Q: The target is transcription factor E (HTH TFE/IIEalpha-type domain) from Methanocaldococcus jannaschii: NDPLVQEVLFNIFEGDEKGFEVIDVLLEKGETTEEEIAKELGVKLNVVRKLLYKLYDARLVDYKRWKDEDTNWYSYTWLPTLEKLP

The starting antibody Fv is: VH: EVQLVESGGGLVQPGGSLRLSCAASGFTFSNFYMNWVRQAPGKGLEWVGEILTKVQKLTTHYAESVKGRFTISRDDSKNSLYLQMNSLKTEDTAVYYCARFSYSSSEGYYYEYGLDPWGQGTTVTVSS VL: DIVMTQTPLSLSVTPGQPASISCKSSQSLSLEWLNFVLNWVLQKPGQSPQRLIYELSNRFSGVPDRFSGSGSGTDFTLKISRVEAEDVGVYYCMQDLEKTTFGQGTKLEIK

A model of the two together, with the target as the first chain:
Amino acid sequence: NDPLVQEVLFNIFEGDEKGFEVIDVLLEKGETTEEEIAKELGVKLNVVRKLLYKLYDARLVDYKRWKDEDTNWYSYTWLPTLEKLP
Amino acid sequence: EVQLVESGGGLVQPGGSLRLSCAASGFTFSNFYMNWVRQAPGKGLEWVGEILTKVQKLTTHYAESVKGRFTISRDDSKNSLYLQMNSLKTEDTAVYYCARFSYSSSEGYYYEYGLDPWGQGTTVTVSS
Amino acid sequence: DIVMTQTPLSLSVTPGQPASISCKSSQSLSLEWLNFVLNWVLQKPGQSPQRLIYELSNRFSGVPDRFSGSGSGTDFTLKISRVEAEDVGVYYCMQDLEKTTFGQGTKLEIK
């Protein structure tokens, strides 16, 4: 809600307002998956992944990763790192 | 066996309207994003638009060339995808394909297969 | 919108010789750990488009191993190590990040 913070985030998302919705879901739900975020926003999974990567690159989110032993596929959950906001 | 069959194509005058249908079988239709792609005579493929699932609020997206004139909808109870085309122009003349956006979603969201399968297409001709 | 540009638009190849098709995107399609929004599609004469390569470099079942995809960032390549008669058709690159866009197509012919 801070105008300065919103301007920083807007630049991180390169003007994609869906980025704010991603942050809102993370703040509301805490640790959650890409699929859940995509369901909440009504967008494709790749859109969510691109926005999360921008937030990760800016050090505003982090993730946990684990390997499914049956499939050898990786699963991800994302969580905010709010202490990094200016 | 996974199949998509388009229908509803035909000859229509500029300014007219036409509604295309795509019947799906062999998969759980309600779980997949669906797309319309067209190909004008002698030209390449042009994406027309998409509709997501009900869980994702049936969100639609359109190419700029058709935005405001075309409307994509789906009826999951009938395994059907629709394209309502209004204010048709001669440049809308094309073969129209429906295509499923396929991905493998498990606990890790690992693969996107793109558009697969494609239907056989239905021809729309807009001519005076 | 992301513009996909293919070169060449037409390619005439002697059977048994290699072929290479370039695709360039107007924006990076490489996500650091999700590098998988680029696909290749083949449309054989008189047929509907069909799947060929997904997520940059993975062949669909039934696609011969003479087909390979590669690239990163904005530059992508489809290679056919030895062209055969059944490979004729139009090859499209496509991306599906938010809106789907296709390259112009590359027509492959046997000379």
């Amino acid at each position: 809600n801070d105008p300065l913070v919103q301007e920083v985030l807007f630049n991180i998302f390169e003007g994609d307002e869906k980025g704010f919705e991603v942050i809102d879901v993370l703040l509301e739900k805490g640790e959650t998956t890409e699929e859940e975020i995509a369901k909440e926003l009504g967008v494709k999974l790749n859109v969510v992944r691109k926005l999360l990567y921008k937030l990760y690159d800016a050090r505003l989110v982090d993730y946990k990763r684990w390997k499914d032993e049956d499939t050898n596929w990786y699963s991800y959950t994302w969580l905010p790192t709010l202490e990094k906001l200016p | 066996e996974v199949q998509l069959v388009e229908s509803g194509g035909g000859l229509v005058q500029p300014g007219g309207s036409l509604r295309l249908s795509c019947a799906a079988s062999g998969f759980t239709f309600s779980n997949f994003y669906m797309n319309w792609v067209r190909q004008a005579p002698g030209k390449g493929l042009e994406w027309v638009g998409e509709i997501l699932t009900k869980v994702q609020k049936l969100t639609t997206h359109y190419a700029e060339s058709v935005k405001g004139r075309f409307t994509i909808s789906r009826d999951d109870s009938k395994n059907s995808l629709y394209l309502q085309m209004n204010s048709l122009k001669t440049e809308d003349t094309a073969v129209y394909y429906c295509a499923r956006f396929s991905y493998s979603s498990s606990e890790g969201y690992y693969y996107e297969y793109g558009l697969d399968p494609w239907g056989q297409g239905t021809t729309v001709t807009v001519s005076s | 919108d992301i513009v996909m540009t293919q070169t060449p638009l037409s390619l005439s190849v002697t059977p048994g010789q290699p072929a290479s098709i370039s695709c360039k995107s107007s924006q990076s399609l490489s996500l650091e750990w999700l590098n998988f929004v680029l696909n290749w599609v083949l449309q054989k004469p008189g047929q509907s488009p069909q799947r060929l390569i997904y997520e940059l470099s993975n062949r669909f079942s039934g696609v011969p191993d003479r087909f390979s995809g590669s690239g990163s960032g904005t530059d992508f390549t489809l290679k056919i190590s030895r062209v055969e008669a059944e490979d004729v058709g139009v090859y499209y690159c496509m991306q599906d990040l938010e809106k789907t866009t296709f390259g112009q197509g590359t027509k492959l012919e046997i000379k």

A: Every structure and binding outcome here is computed rather than measured.

Q: Numbering each chain sequentially, does VH p.Ser106Arg, in CDR-H3, make this a weaker binder?

A: No, it is predicted to be slightly stronger, and this mutant becomes the parent. A small polar side chain gives way to a long, positive one, but neither version docks reliably, so contacts cannot explain the gain.

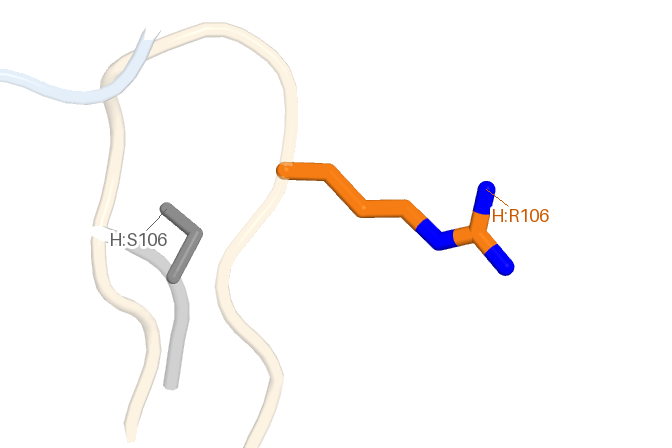
VH p.Ser106Arg, with the old binder overlaid on the new pose, has the old side chain gray and the new orange; target residues, blue in close-ups, are too distant to appear. These views use one predicted model apiece and draw its polar contacts as dashes; a bond that most other predictions lack is treated as absent in the text.

Q: What do VH p.Gln56Ile, VH p.Glu107His and VL p.Gln27Thr together do to binding?

A: Essentially nothing, by prediction, so the parent stays. They add a hydrophobic group to CDR-H2, remove an acid from CDR-H3 and shorten a CDR-L1 side chain. The binder's placement remains uncertain.

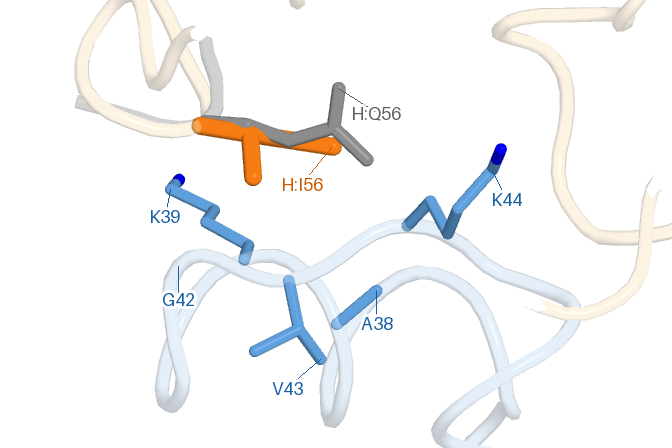
VH p.Gln56Ile is shown with target Ala38, Lys39, Gly42, Val43 and Lys44.

Q: Up, down or flat: how does VL p.Asn35Arg affect binding?

A: Flat in the prediction, and it is not kept. The CDR-L1 asparagine cannot be placed reliably against the target, and the arginine finds no lasting partner despite its reach.

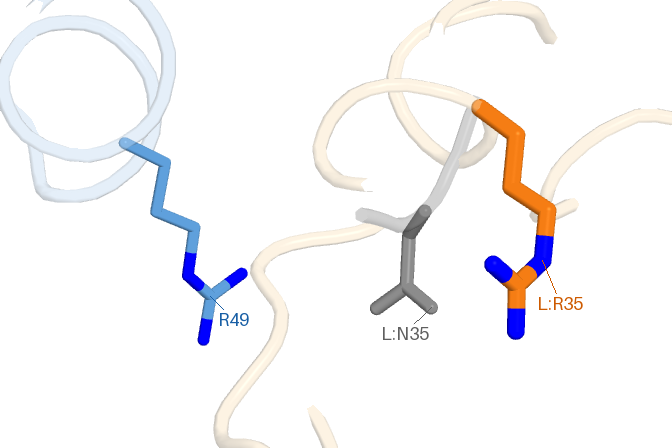
VL p.Asn35Arg is shown with target Arg49.

Q: Is complex formation favoured or disfavoured by VH p.Arg106Tyr with VL p.Trp33Gly and VL p.Leu56Gly?

A: Disfavoured, as modelled, so the parent stands. CDR-H3 loses a charge, while CDR-L1 and CDR-L2 trade hydrophobic side chains for flexible glycines. There are no trustworthy contacts to compare, and no single change can be blamed.

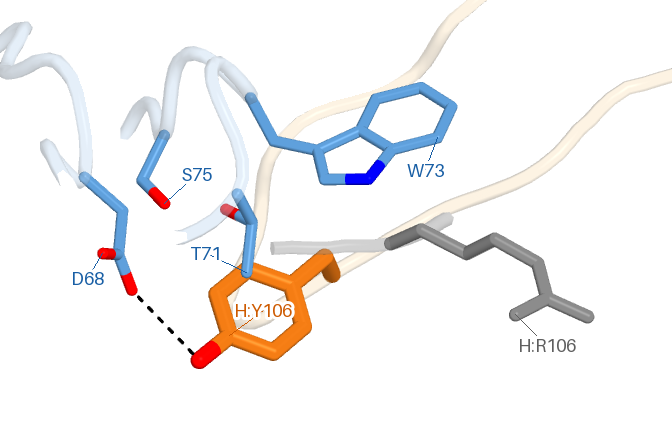
VH p.Arg106Tyr is shown in overlay with target Asp68, Thr71, Trp73 and Ser75.

Q: Does VH p.Ser105Phe hurt binding?

A: Yes, it is predicted to, and Ser105 stays. The change puts a bulky ring in CDR-H3, but with docking uncertain before and after, the cause is unclear.

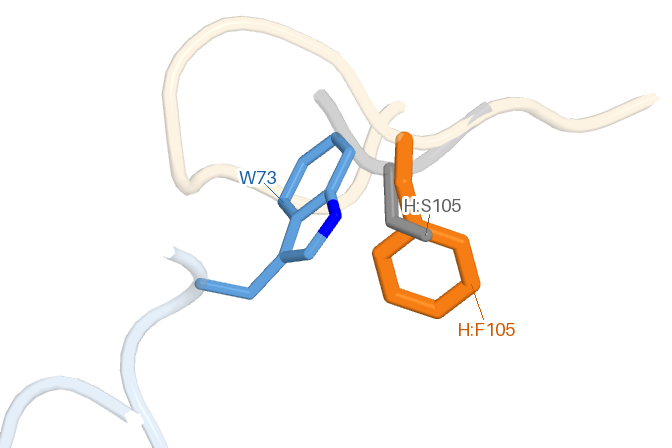
VH p.Ser105Phe is shown with target Trp73.

Q: Does VH p.Gln56Asn weaken or strengthen the grip?

A: Neither; the computed grip is about the same, and the parent stays. The shorter CDR-H2 amide hydrogen-bonds to the backbone of target Ala38 and Val43 and rests against Gly42. The parent offers no dependable pose for comparison.

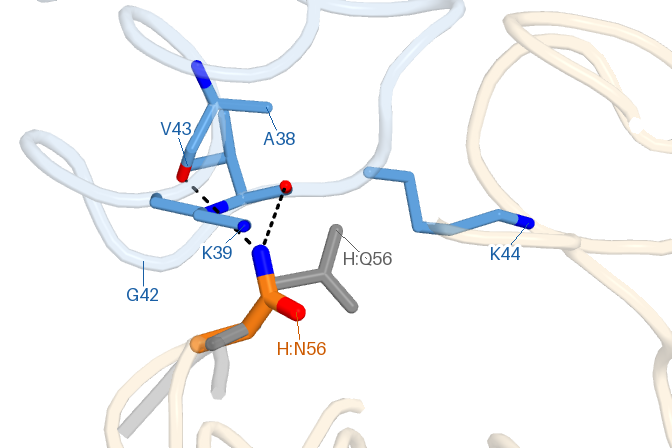
VH p.Gln56Asn is shown with target Ala38, Lys39, Gly42, Val43 and Lys44.

Q: Does VH p.Tyr109Arg make the binder weaker?

A: Slightly stronger, the prediction says, and it is carried forward. The CDR-H3 tyrosine has no reliable placement and the arginine holds no persistent target contact, so the gain is unexplained.

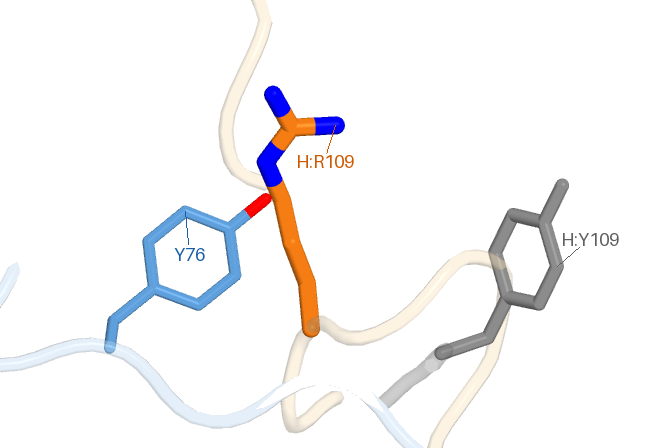
VH p.Tyr109Arg is shown in overlay with target Tyr76.

Q: What follows from VH p.Val55Asp with VL p.Leu31Val and VL p.Glu32Gly?

A: Predicted binding is about unchanged, and the set is dropped. In CDR-H2, Asp55 only grazes target Lys39, where valine sits snugly. In CDR-L1, Val31 meets target Asn46 and Arg49, whereas leucine has no steady partner. VL Gly32 gives up glutamate's hydrogen bond and packing with target Tyr53, but removes a negative charge near target Asp57. Gains and losses may cancel.

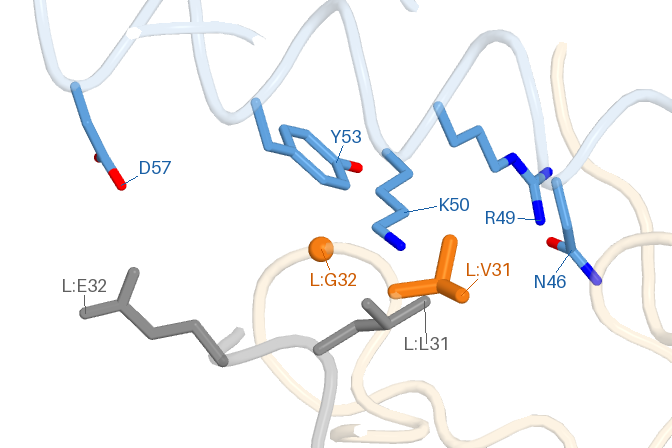
VL p.Leu31Val and p.Glu32Gly are shown with target Asn46, Arg49, Lys50, Tyr53 and Asp57.

Q: Up, down or flat for VH p.Gln56Phe?

A: Up, by prediction, making this the parent. Glutamine touches target Gly42 and hydrogen-bonds to the Val43 backbone in a loop. Phenylalanine instead lies against the target's helical Ala38 and Lys39, while VH Lys57 picks up Gly42. A broad ring plausibly suits the alanine methyl and lysine's hydrocarbon stem. Isoleucine, tried only alongside other changes, gives no such gain, so hydrophobicity alone may not suffice.

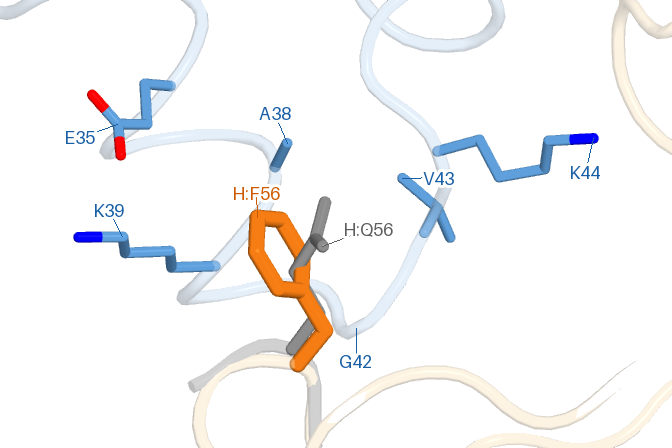
VH p.Gln56Phe is shown with target Glu35, Ala38, Lys39, Gly42, Val43 and Lys44.

Q: Do VH p.Val55Asp, p.Tyr103Pro and p.Ser104Ala favour or disfavour the complex?

A: They favour it in the model, and all three are kept. Like valine, VH Asp55 leans on target Lys39, but with a complementary charge. CDR-H3 positions 103 and 104 have no steady target contact either way, though VH Tyr110 moves from target Glu35 to Trp73. Charge pairing or a proline-stiffened loop could contribute; this mutant cannot separate them.

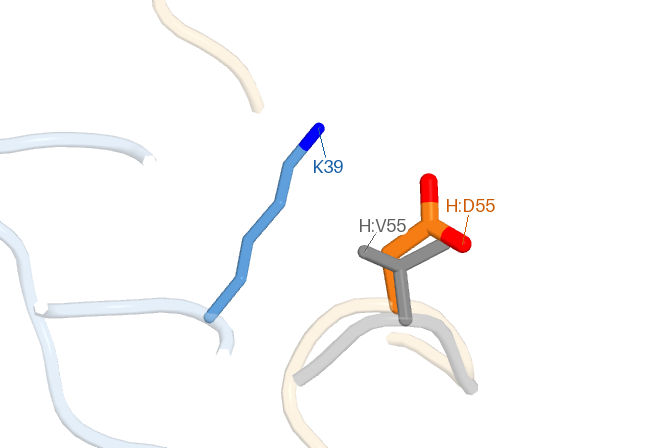
VH p.Val55Asp is shown with target Lys39.

Q: Do VH p.Arg106Glu, p.Glu107His and p.Arg109Lys hurt binding?

A: No, expected binding is essentially unchanged, and the parent stays. Two like-charge pairings disappear: VH Arg106 with target Arg49, and VH Glu107 with target Glu35. VH His107 hydrogen-bonds and packs with target Trp73, while VH Glu106 and Lys109 only brush the target. The binder also shifts, and the tidier-looking contacts bring no net benefit.

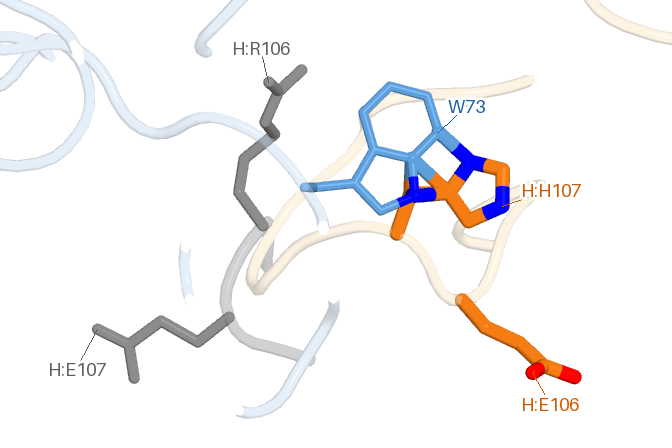
VH p.Glu107His and p.Arg106Glu are shown in overlay with target Trp73.

Q: Does VL p.Glu32Gly alone weaken or strengthen the grip?

A: It strengthens the predicted grip and joins the parent. Glycine loses most of glutamate's contact with target Tyr53, but its neighbours engage: VL Leu31 packs against that tyrosine, VL Asn35 hydrogen-bonds to it, and VL Trp33 hydrogen-bonds to target Asp57. VL Leu34 lets go of target Arg49.

Glycine may let CDR-L1 settle against this helix. The earlier flat mutant containing it has a different parent and two other changes, so the benefit seems to depend on context.

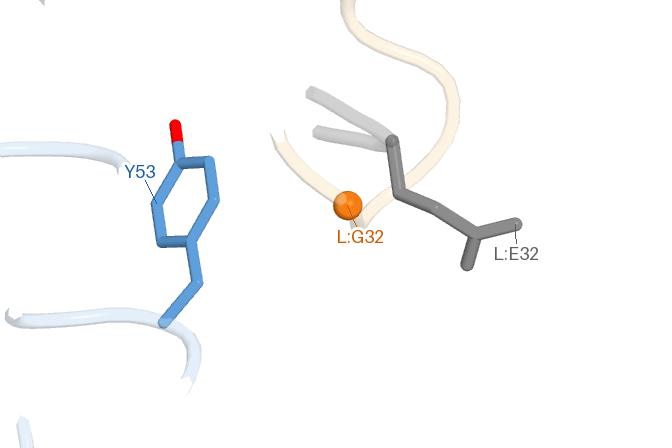
VL p.Glu32Gly is shown with target Tyr53.

Q: Do VH p.Phe56Gln, VL p.Gly32Asn and VL p.Trp33Gly make a weaker binder?

A: Yes, weaker as predicted, so none is kept. VH Gln56 regains the target Val43 backbone bond but loses Ala38, and VL Asn32 presses on target Tyr53. Removing VL Trp33 forfeits packing with target Tyr53, Tyr56, Tyr63 and Trp78, plus the Asp57 hydrogen bond. Vacating that aromatic patch is probably costly, but with three changes and a shifted pose, its share is unknown.

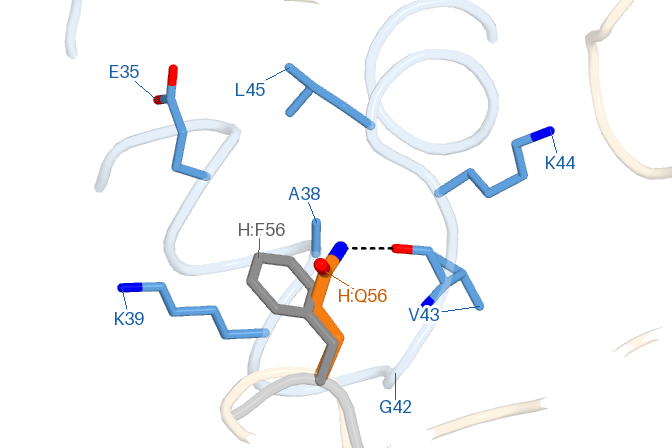
VH p.Phe56Gln is shown with target residues including Ala38, Lys39, Gly42 and Val43.

Q: What consequence does VL p.Glu98Trp, in CDR-L3, have?

A: Predicted binding becomes far weaker, and glutamate stays. Although near the like-charged target Asp16, VL Glu98 packs against target Val47 and makes a backbone hydrogen bond to target Lys44. Tryptophan scarcely reaches either, and VL Leu97 loses Val47 too. The bulky ring probably dislodges the loop, and a new salt bridge from VH Arg106 to target Glu34 does not compensate.

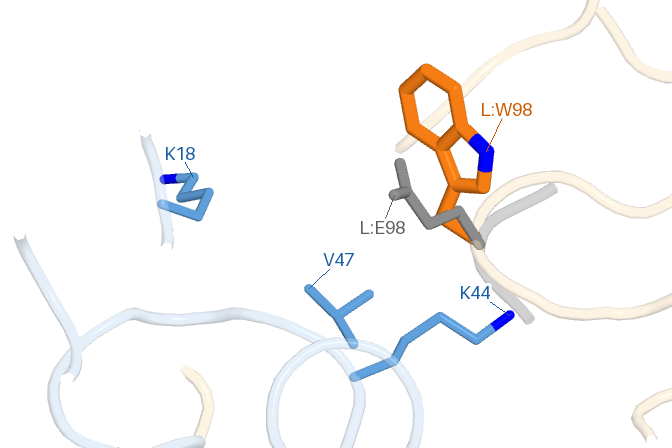
VL p.Glu98Trp is shown with target Lys18, Lys44 and Val47.

Q: Up, down or flat for VH p.Phe56Asn?

A: Down in the prediction, so phenylalanine stays. Asparagine still touches target Lys39 and hydrogen-bonds to the backbone of Ala38 and Val43, but the ring's packing on Ala38 goes, and VH Lys57 loses target Glu40. This fits the earlier tie between asparagine and glutamine: aromatic packing appears to be worth more here than amide hydrogen bonds.

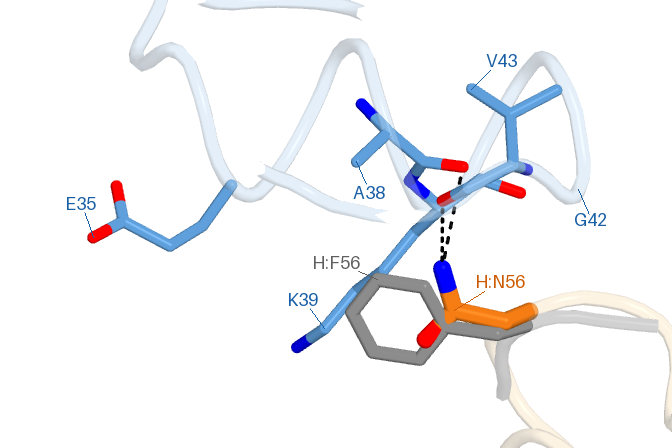
VH p.Phe56Asn is shown with target Glu35, Ala38, Lys39, Gly42 and Val43.

Q: Which design is best overall?

A: The one carrying VH p.Val55Asp, p.Gln56Phe, p.Tyr103Pro, p.Ser104Ala, p.Ser106Arg and p.Tyr109Arg, with VL p.Glu32Gly. It is predicted to bind far better than the start, with moderate confidence in the modelled interface.

Its sequence is: VH: EVQLVESGGGLVQPGGSLRLSCAASGFTFSNFYMNWVRQAPGKGLEWVGEILTKDFKLTTHYAESVKGRFTISRDDSKNSLYLQMNSLKTEDTAVYYCARFSPASREGRYYEYGLDPWGQGTTVTVSS VL: DIVMTQTPLSLSVTPGQPASISCKSSQSLSLGWLNFVLNWVLQKPGQSPQRLIYELSNRFSGVPDRFSGSGSGTDFTLKISRVEAEDVGVYYCMQDLEKTTFGQGTKLEIK

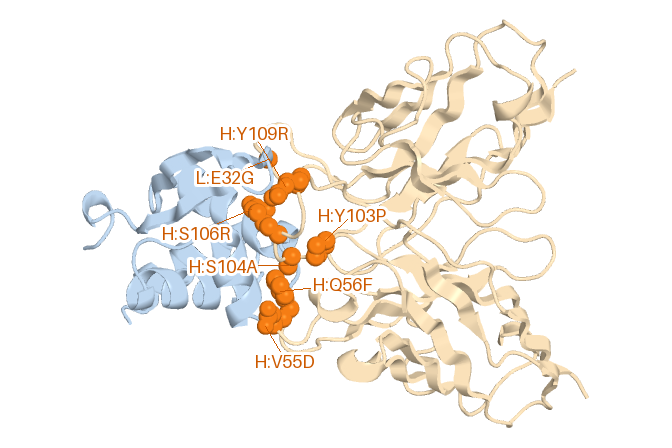
The whole final complex has the target pale blue, the binder pale orange and side chains that differ from the start as orange spheres.

Q: What does this target want from a binder?

A: The predictions favour a binder that surrounds target Lys44, with a salt bridge from VH Glu50, packing from VH Tyr33, Leu52 and Phe101, and backbone hydrogen bonds from VL Asp96 and Glu98. Of these, only Glu98 is probed by a change. At target Ala38 and Lys39, they favour an aromatic ring at VH 56. An acid fits at VH 55, forming a salt bridge to target Lys39 in the final model, though its own contribution is not isolated.

In CDR-L1, they favour glycine at VL 32 beside a large aromatic at VL 33, which covers target Tyr53, Tyr56, Tyr63 and Trp78. They argue against tryptophan at VL 98, amides at VH 56, phenylalanine at VH 105 and, less directly, stripping VL Trp33 to glycine, a change shared by two mutants with weaker predicted binding.